# Edits to a minibinder against an archaeal ZPR1-type protein

The target was a zinc finger ZPR1-type domain-containing protein from Archaea.

Target sequence: MTLDMNCPVCSNKPLDYRTNVLELPYFGETLQVTISCGKCDYRYTDIMITQQKEPMRYEMIVDSPDDMSVRVVRSTSGTVRIPELGILIEPGPMSESFVSNVEGVLERVKKVLVQLERDAAGEEELGAIRDMLSRIDAVKEGCEKVTLSIDDPFGNSAVISDKASKRTLSEEEVSRLKTGMFVIDLHVGGA

Starting binder sequence: SRRHYGVDPDDEQELLETIYLFLPFDAADGDDAWFDVYVYRVRNKRGRVGYLYDVQRRVRKRQ

Modelled complex:
């Protein structure tokens, strides 16, 4: 199968697109996708979970230390938000899926904040960074309440808890996500 | 792209995600501030793997 896209290396069209189905434990059918150029040595291979689901949002109120252990599954198409803290995590073209927990998501952001603290450009910026670090610690201790959500246009992400709710995403909501054929549209094909 | 700590320019870089951090601060009429943080996986030529955080600082005045 071919894609009507420019090769990111040589600019020729079309790219070759091949799929291979793999059976993996825990995820059902997994699709291996290979994108290659017929004109040069460009080649990209990724693994996608093929269990097709509707676009989905999972959402949970985080208000207890026990919530830190709640399982969070993010596919390579999952967008994570914690709006009370002003946090948005968008997948990149080489995004990795992860199986983690609420604490692991918070630590992911905390590592960034520690680096920002070292590089802060002034007292107001430094104060805001330190305030956010303190708020993350408060959330971990159950002293501050936040909302964790994941939007996934392919339904491959989840928050696994009785406290979590889920709903389908509208076409408008999906259109605002960085998603889809992420390799083809993002930095590889669209530049 | 900006250099970040401990990274050789010859290292391979793979963009994993972008982390947006919207920081409230109290300026005249509450300017919006945020960071675009590009998170890369970096592999040096000896095969060691590390992470690179490329930070872009943003401020938008309210209109």
């Amino acid at each position: 199968m071919t894609l009507d896209m420019n090769c990111p290396v040589c600019s020729n069209k079309p790219l070759d697109y091949r799929t291979n189905v793999l059976e993996l434990p825990y995820f059902g059918e997994t699709l291996q996708v290979t994108i290659s150029c017929g004109k040069c040595d460009y080649r990209y291979t990724d693994i996608m979970i093929t269990q097709q689901k509707e676009p989905m949002r999972y959402e949970m109120i985080v208000d207890s230390p026990d919530d830190m252990s709640v399982r969070v599954v993010r596919s390579t198409s999952g967008t994570v938000r914690i709006p009370e803290l002003g946090i948005l995590i968008e997948p990149g073209p080489m995004s990795e899926s992860f199986v983690s927990n609420v604490e692991g998501v918070l630590e992911r952001v905390k590592k960034v904040l520690v680096q920002l603290e070292r590089d802060a450009a002034g007292e107001e910026e430094l104060g805001a960074i330190r305030d956010m670090l303190s708020r993350i610690d408060a959330v971990k201790e159950g002293c501050e309440k936040v909302t964790l959500s994941i939007d996934d246009p392919f339904g491959n992400s989840a928050v696994i808890s009785d406290k979590a709710s889920k709903r389908t995403l509208s076409e408008e909501e999906v259109s605002r996500l960085k998603t889809g054929m992420f390799v083809i549209d993002l930095h590889v094909g669209g530049a | 792209s900006r250099r970040h700590y401990g990274v050789d320019p010859d290292d391979e870089q793979e963009l994993l995600e972008t982390i947006y951090l919207f920081l409230p601060f109290d300026a005249a009429d509450g300017d919006d501030a945020w960071f675009d943080v590009y998170v890369y996986r970096v592999r040096n030529k000896r095969g060691r793997v590390g992470y690179l955080y490329d930070v872009q600082r943003r401020v938008r005045k309210r209109q």

All structures and outcomes were computed, and none was confirmed by experiment.

## 1. Glu17 and Phe22

The starting binder, the first template, received aspartate in place of Glu17 and lysine in place of Phe22. Glu17 had formed salt bridges with target Arg74 and Arg108, while Phe22 lay against target Gly86. Predicted binding deteriorated. Asp17 kept the Arg74 bridge and hydrogen-bonded to target Ser95 but lost Arg108, probably through its shorter reach, although the lysine may also have mattered.

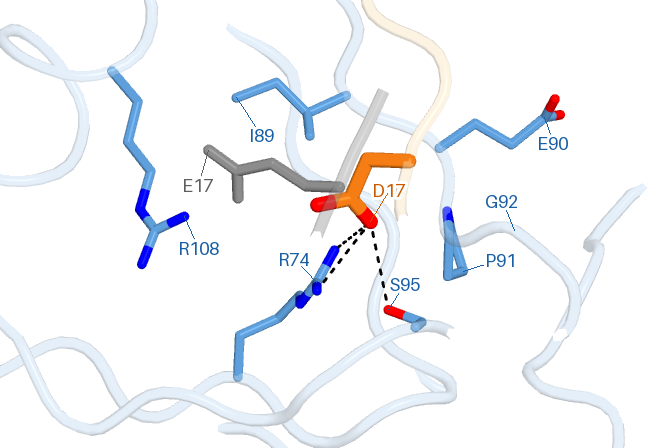
Aspartate (orange) in place of Glu17 (gray), with target residues including Arg74, Ser95 and Arg108 in blue. The close-ups each come from a single predicted structure, whose polar contacts are dashed; the discussion ignores those that don't recur across predictions.

## 2. Phe22

Arginine in place of Phe22 removed the ring resting on target Gly86. With it introduced, modelled affinity held roughly steady, and the template was retained. The backbone hydrogen bond to Gly86 survived without the packing, suggesting that the ring contributed little.

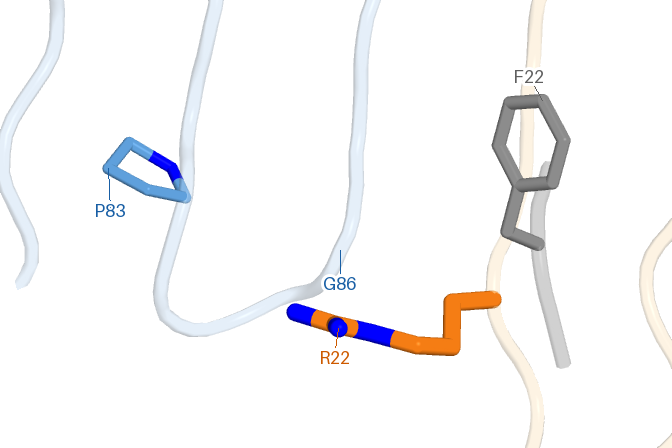
Arginine in place of Phe22, near target Pro83 and Gly86.

## 3. Leu16 and Phe35

This step put proline in place of Leu16 and aspartate in place of Phe35. Leu16 had bonded to the target backbone at Gly92 and touched Met94; Phe35 had met target Leu116 and Glu125. Expected affinity fell sharply, and the binder could not be placed reliably. Proline may have distorted the pairing strand, or aspartate repelled Glu125.

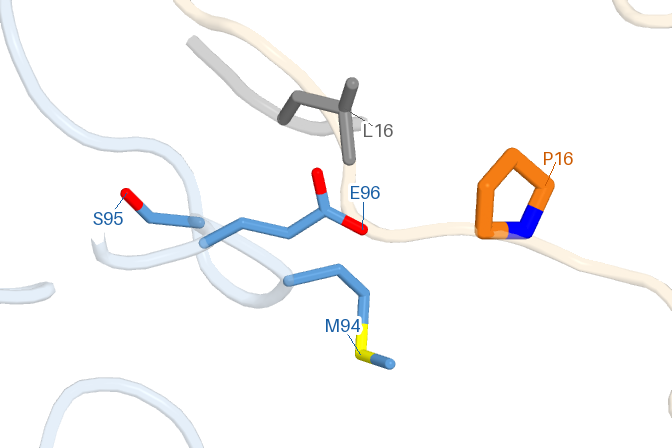
Proline in place of Leu16, overlaid on the template's pose near target Met94.

## 4. Glu17 and Arg57

Arginine in place of Glu17 accompanied asparagine in place of Arg57. The glutamate had bridged target Arg74 and Arg108, and Arg57 had engaged target Glu125 and the Asp119 backbone. Computed binding deteriorated greatly, leaving no dependable pose. Repulsion between Arg17 and the target arginines was plausible, but inseparable from the loss of Arg57.

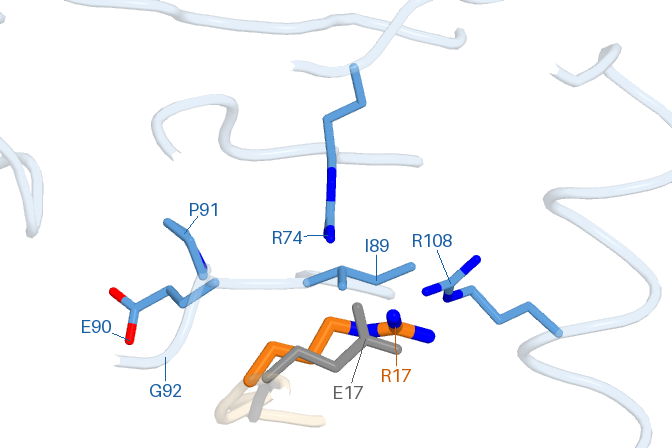
Arginine in place of Glu17, overlaid on the template's pose near target Arg74 and Arg108.

## 5. Glu17

Phenylalanine in place of Glu17 removed the carboxylate facing those target arginines. With this edit alone, predicted affinity fell steeply, and the binder's placement became uncertain. A bulky, neutral ring apparently could not substitute for charge pairing.

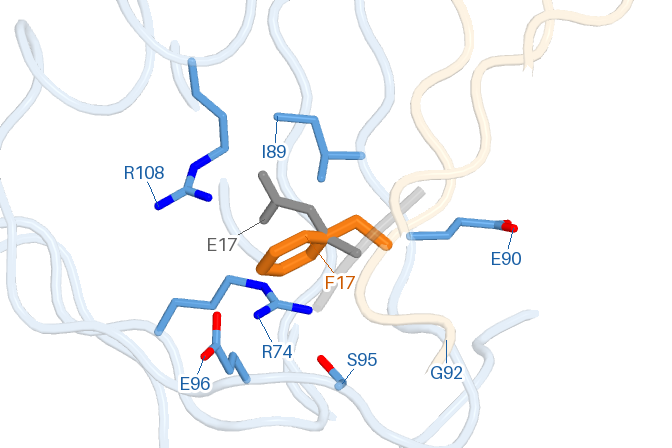
Phenylalanine in place of Glu17, with target Arg74, Ile89 and Arg108.

## 6. Thr18

Lysine went in place of Thr18, whose backbone paired with target Glu90. A binder carrying it was expected to have lower affinity. The backbone bond persisted, but no salt bridge to Glu90 appeared. Losing threonine's β-branching, which favors extended strands, may have been the cost.

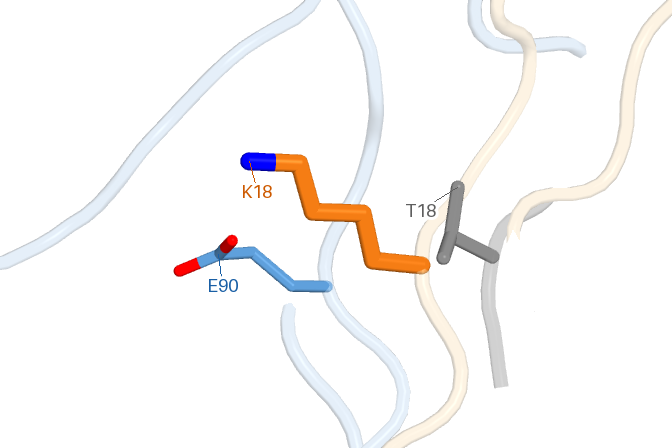
Lysine in place of Thr18, beside target Glu90.

## 7. Tyr20 and Phe22

The binder received asparagine in place of Tyr20 and leucine in place of Phe22. Tyr20 had packed against and hydrogen-bonded to target Leu88 and Glu90, while Phe22 met target Gly86. Modelled binding deteriorated severely, with no trustworthy arrangement. Since position 22 had tolerated arginine, the likelier cause was asparagine, which is small and poorly suited to strands.

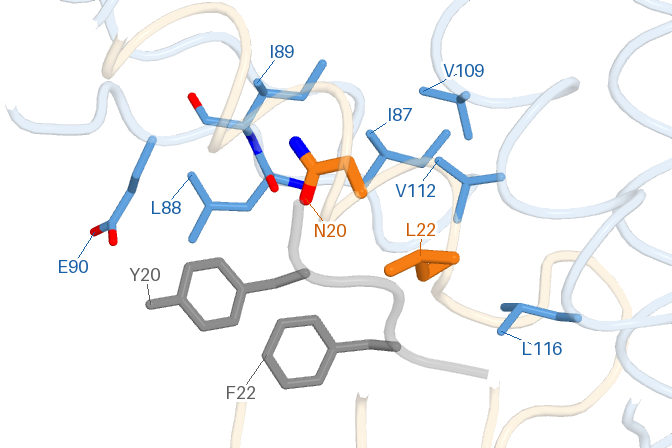
Asparagine in place of Tyr20 and leucine in place of Phe22, overlaid on the template's pose near target Leu88 and Glu90.

## 8. Thr18

Valine in place of Thr18 exchanged a hydroxyl for a methyl where the backbone met target Glu90. With valine introduced, predicted affinity rose, and this design became the template. The contacts were unchanged, so the gain may have come from valine's strong preference for strands.

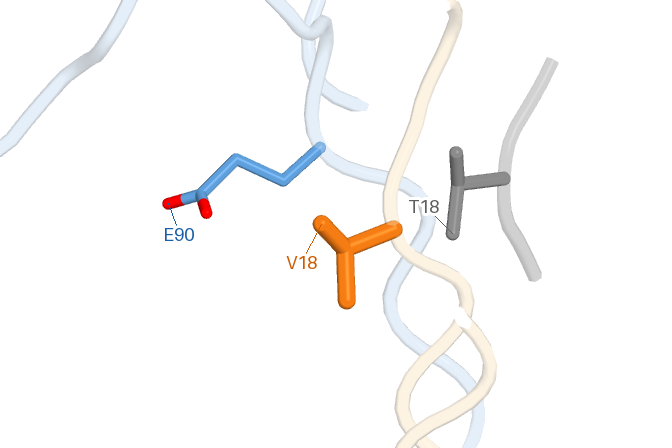
Valine in place of Thr18, beside target Glu90.

## 9. Val18

Alanine in place of Val18 shortened the residue paired with target Glu90. For this binder, expected affinity fell. The backbone bond again remained. Alanine, like lysine, lacks β-branching, consistent with this side chain serving mainly to support the strand.

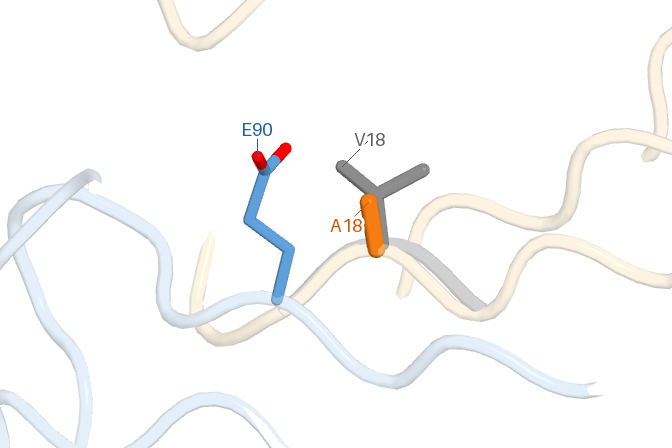
Alanine in place of Val18, beside target Glu90.

## 10. Glu14 and Lys45

Serine in place of Glu14 came with arginine in place of Lys45. Glu14 had touched target Met94, whereas Lys45, in a loop, had no lasting target contact. Computed binding improved, and both edits entered the template.

Ser14 still touched Met94 and Arg45 found no steady partner, but the binder shifted. Its Arg3 now engaged target Glu125 and the Asp119 backbone, its Tyr5 met target Gln115, and its Tyr20 released target Glu90. The new loop contacts may explain the gain, though neither edit could be credited alone.

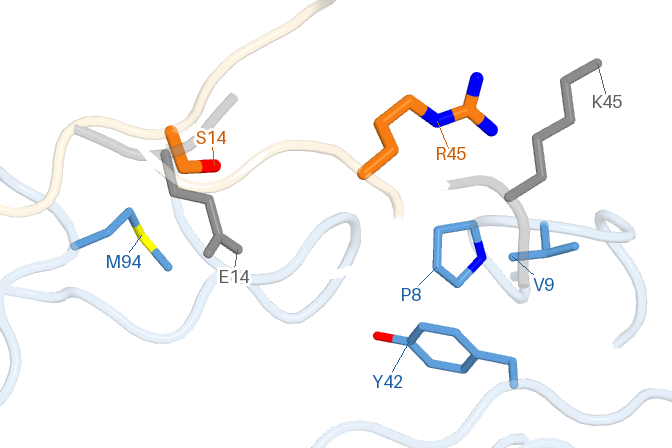
Serine in place of Glu14 and arginine in place of Lys45, with target Pro8, Val9, Tyr42 and Met94.

## 11. Tyr20

Arginine in place of Tyr20 removed the ring lying on target Leu88. With it introduced, modelled affinity fell markedly. Arg20 preserved the Leu88 contacts, but the binder moved, disengaging its Arg3 and Tyr5 and bringing its Asp26 near the like-charged target Glu124. The ring may have helped orient the binder.

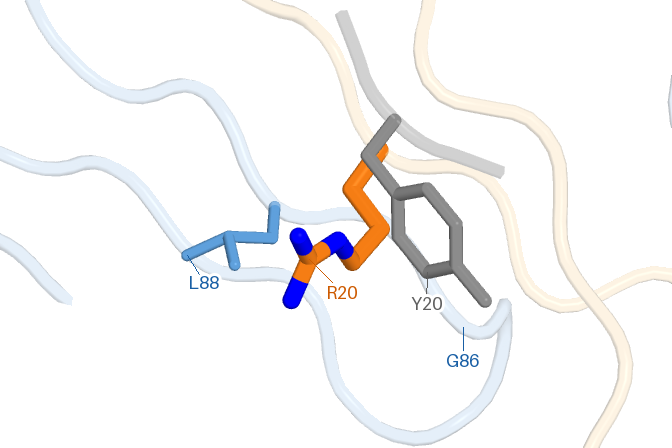
Arginine in place of Tyr20, near target Gly86 and Leu88.

## 12. Leu15 and Leu23

This step put aspartate in place of Leu15 and alanine in place of Leu23. Leu15 had covered target Gly92 and Pro93, and Leu23 had nestled among target Leu113, Ile129 and Met132. A binder carrying both was predicted to bind far more weakly. Asp15 kept only its backbone bond to target Met94, and Ala23 reached only Met132. Lost hydrophobic packing at either site could have been responsible.

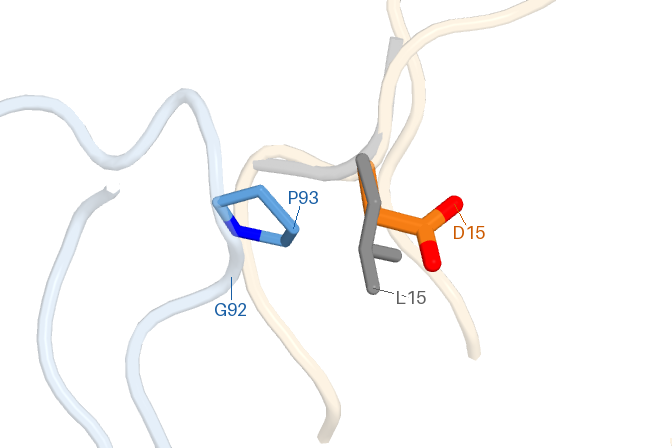
Aspartate in place of Leu15, near target Gly92 and Pro93.

## 13. Tyr53

Alanine went in place of Tyr53, which had reached from the binder's third strand to the target's helical Gln115 and Leu116. Predicted binding deteriorated greatly. Ala53 made only a backbone hydrogen bond to Gln115, and the binder shifted, losing its Arg3 and Tyr5 contacts. The ring probably braced the sheet against the helix.

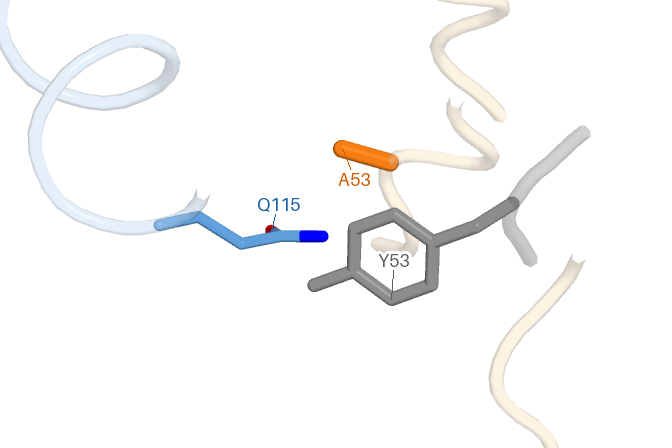
Alanine in place of Tyr53 near target Gln115, with the template overlaid on the new pose.

## 14. Val18 and Arg41

Threonine in place of Val18 accompanied lysine in place of Arg41. Val18 had paired with target Glu90, and Arg41, on the second strand, had sat near the like-charged target Arg108. With both introduced, computed affinity fell sharply. Thr18 kept the backbone bond and Lys41 bridged to target Glu96, but the binder moved and its Arg3 and Tyr5 detached. Reversing the earlier valine edit probably contributed.

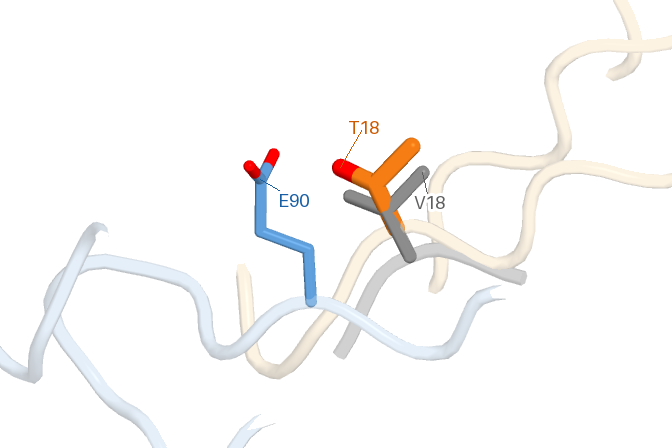
Threonine in place of Val18, beside target Glu90.

## 15. Leu21

Methionine went in place of Leu21, which had fitted against target Ile87 and Leu113. This binder's expected affinity was far lower, and no reliable pose emerged. Both residues are hydrophobic, so the site seemed to require leucine's compact, branched shape.

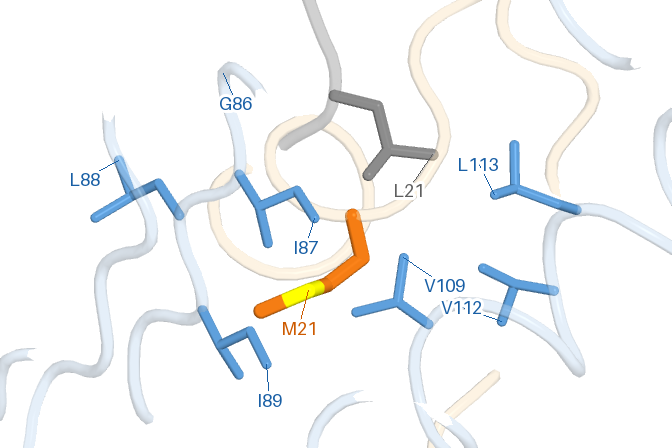
Methionine in place of Leu21, overlaid on the template's pose near target Ile87 and Leu113.

## 16. Arg41

Lysine in place of Arg41, the neighbor of target Arg108, was now tried alone. Modelled binding deteriorated severely, so this edit could have sufficed for the loss in step 14. Lys41 again bridged to target Glu96, but binder Leu16, Leu21 and Phe35 lost their packing against target Met94, Ile87 and Glu124, respectively. Those losses apparently outweighed the better charge pairing, though the contacts did not explain why arginine prevented them.

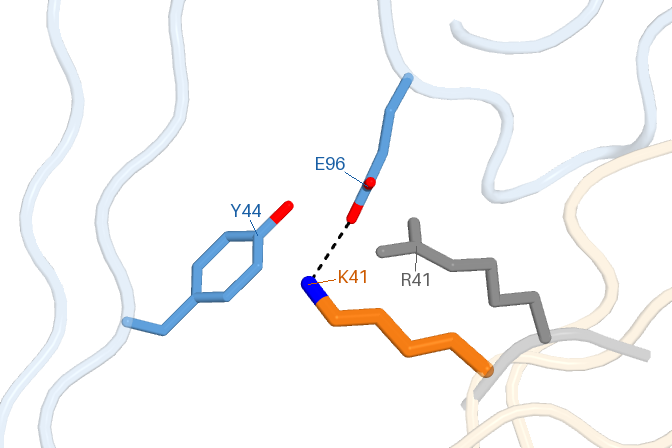
Lysine in place of Arg41 near target Tyr44 and Glu96, with the template overlaid on the new pose.

## What the predictions favored

The best design came from step 10, with serine in place of Glu14, valine in place of Thr18 and arginine in place of Lys45. Its interface was confidently modelled, and its predicted binding far surpassed that of the starting binder.

Final binder sequence: SRRHYGVDPDDEQSLLEVIYLFLPFDAADGDDAWFDVYVYRVRNRRGRVGYLYDVQRRVRKRQ

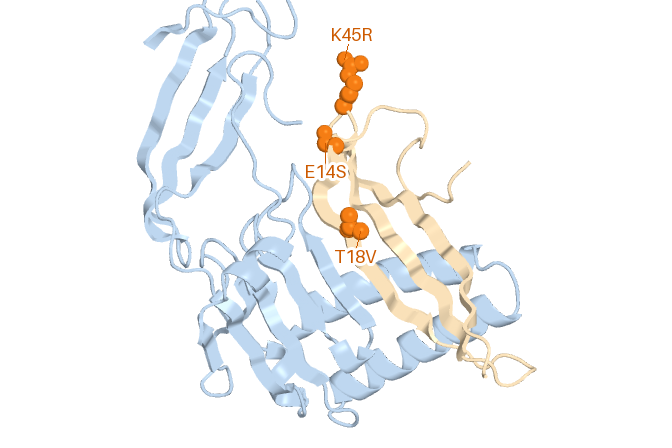
The final complex, with the target pale blue, the binder pale orange and the edited side chains as orange spheres.

The predictions favored a binder strand paired with the target backbone from Gly86 to Met94. Along that strand, they preferred glutamate at 17 for the target arginines, β-branched valine at 18, tyrosine at 20 and leucine at 21. Large hydrophobic residues at 15 and 23 were supported only jointly, while position 22 tolerated arginine. Elsewhere in the binder, they favored Arg41, the ring of Tyr53 and a pose that brought Arg3 and Tyr5 onto the target's helices.

They disfavored poor strand formers, trimmed hydrophobic side chains and loss of the negative charge at 17. Even conservative exchanges at 21 and 41 were costly, and a new salt bridge did not guarantee better predicted binding.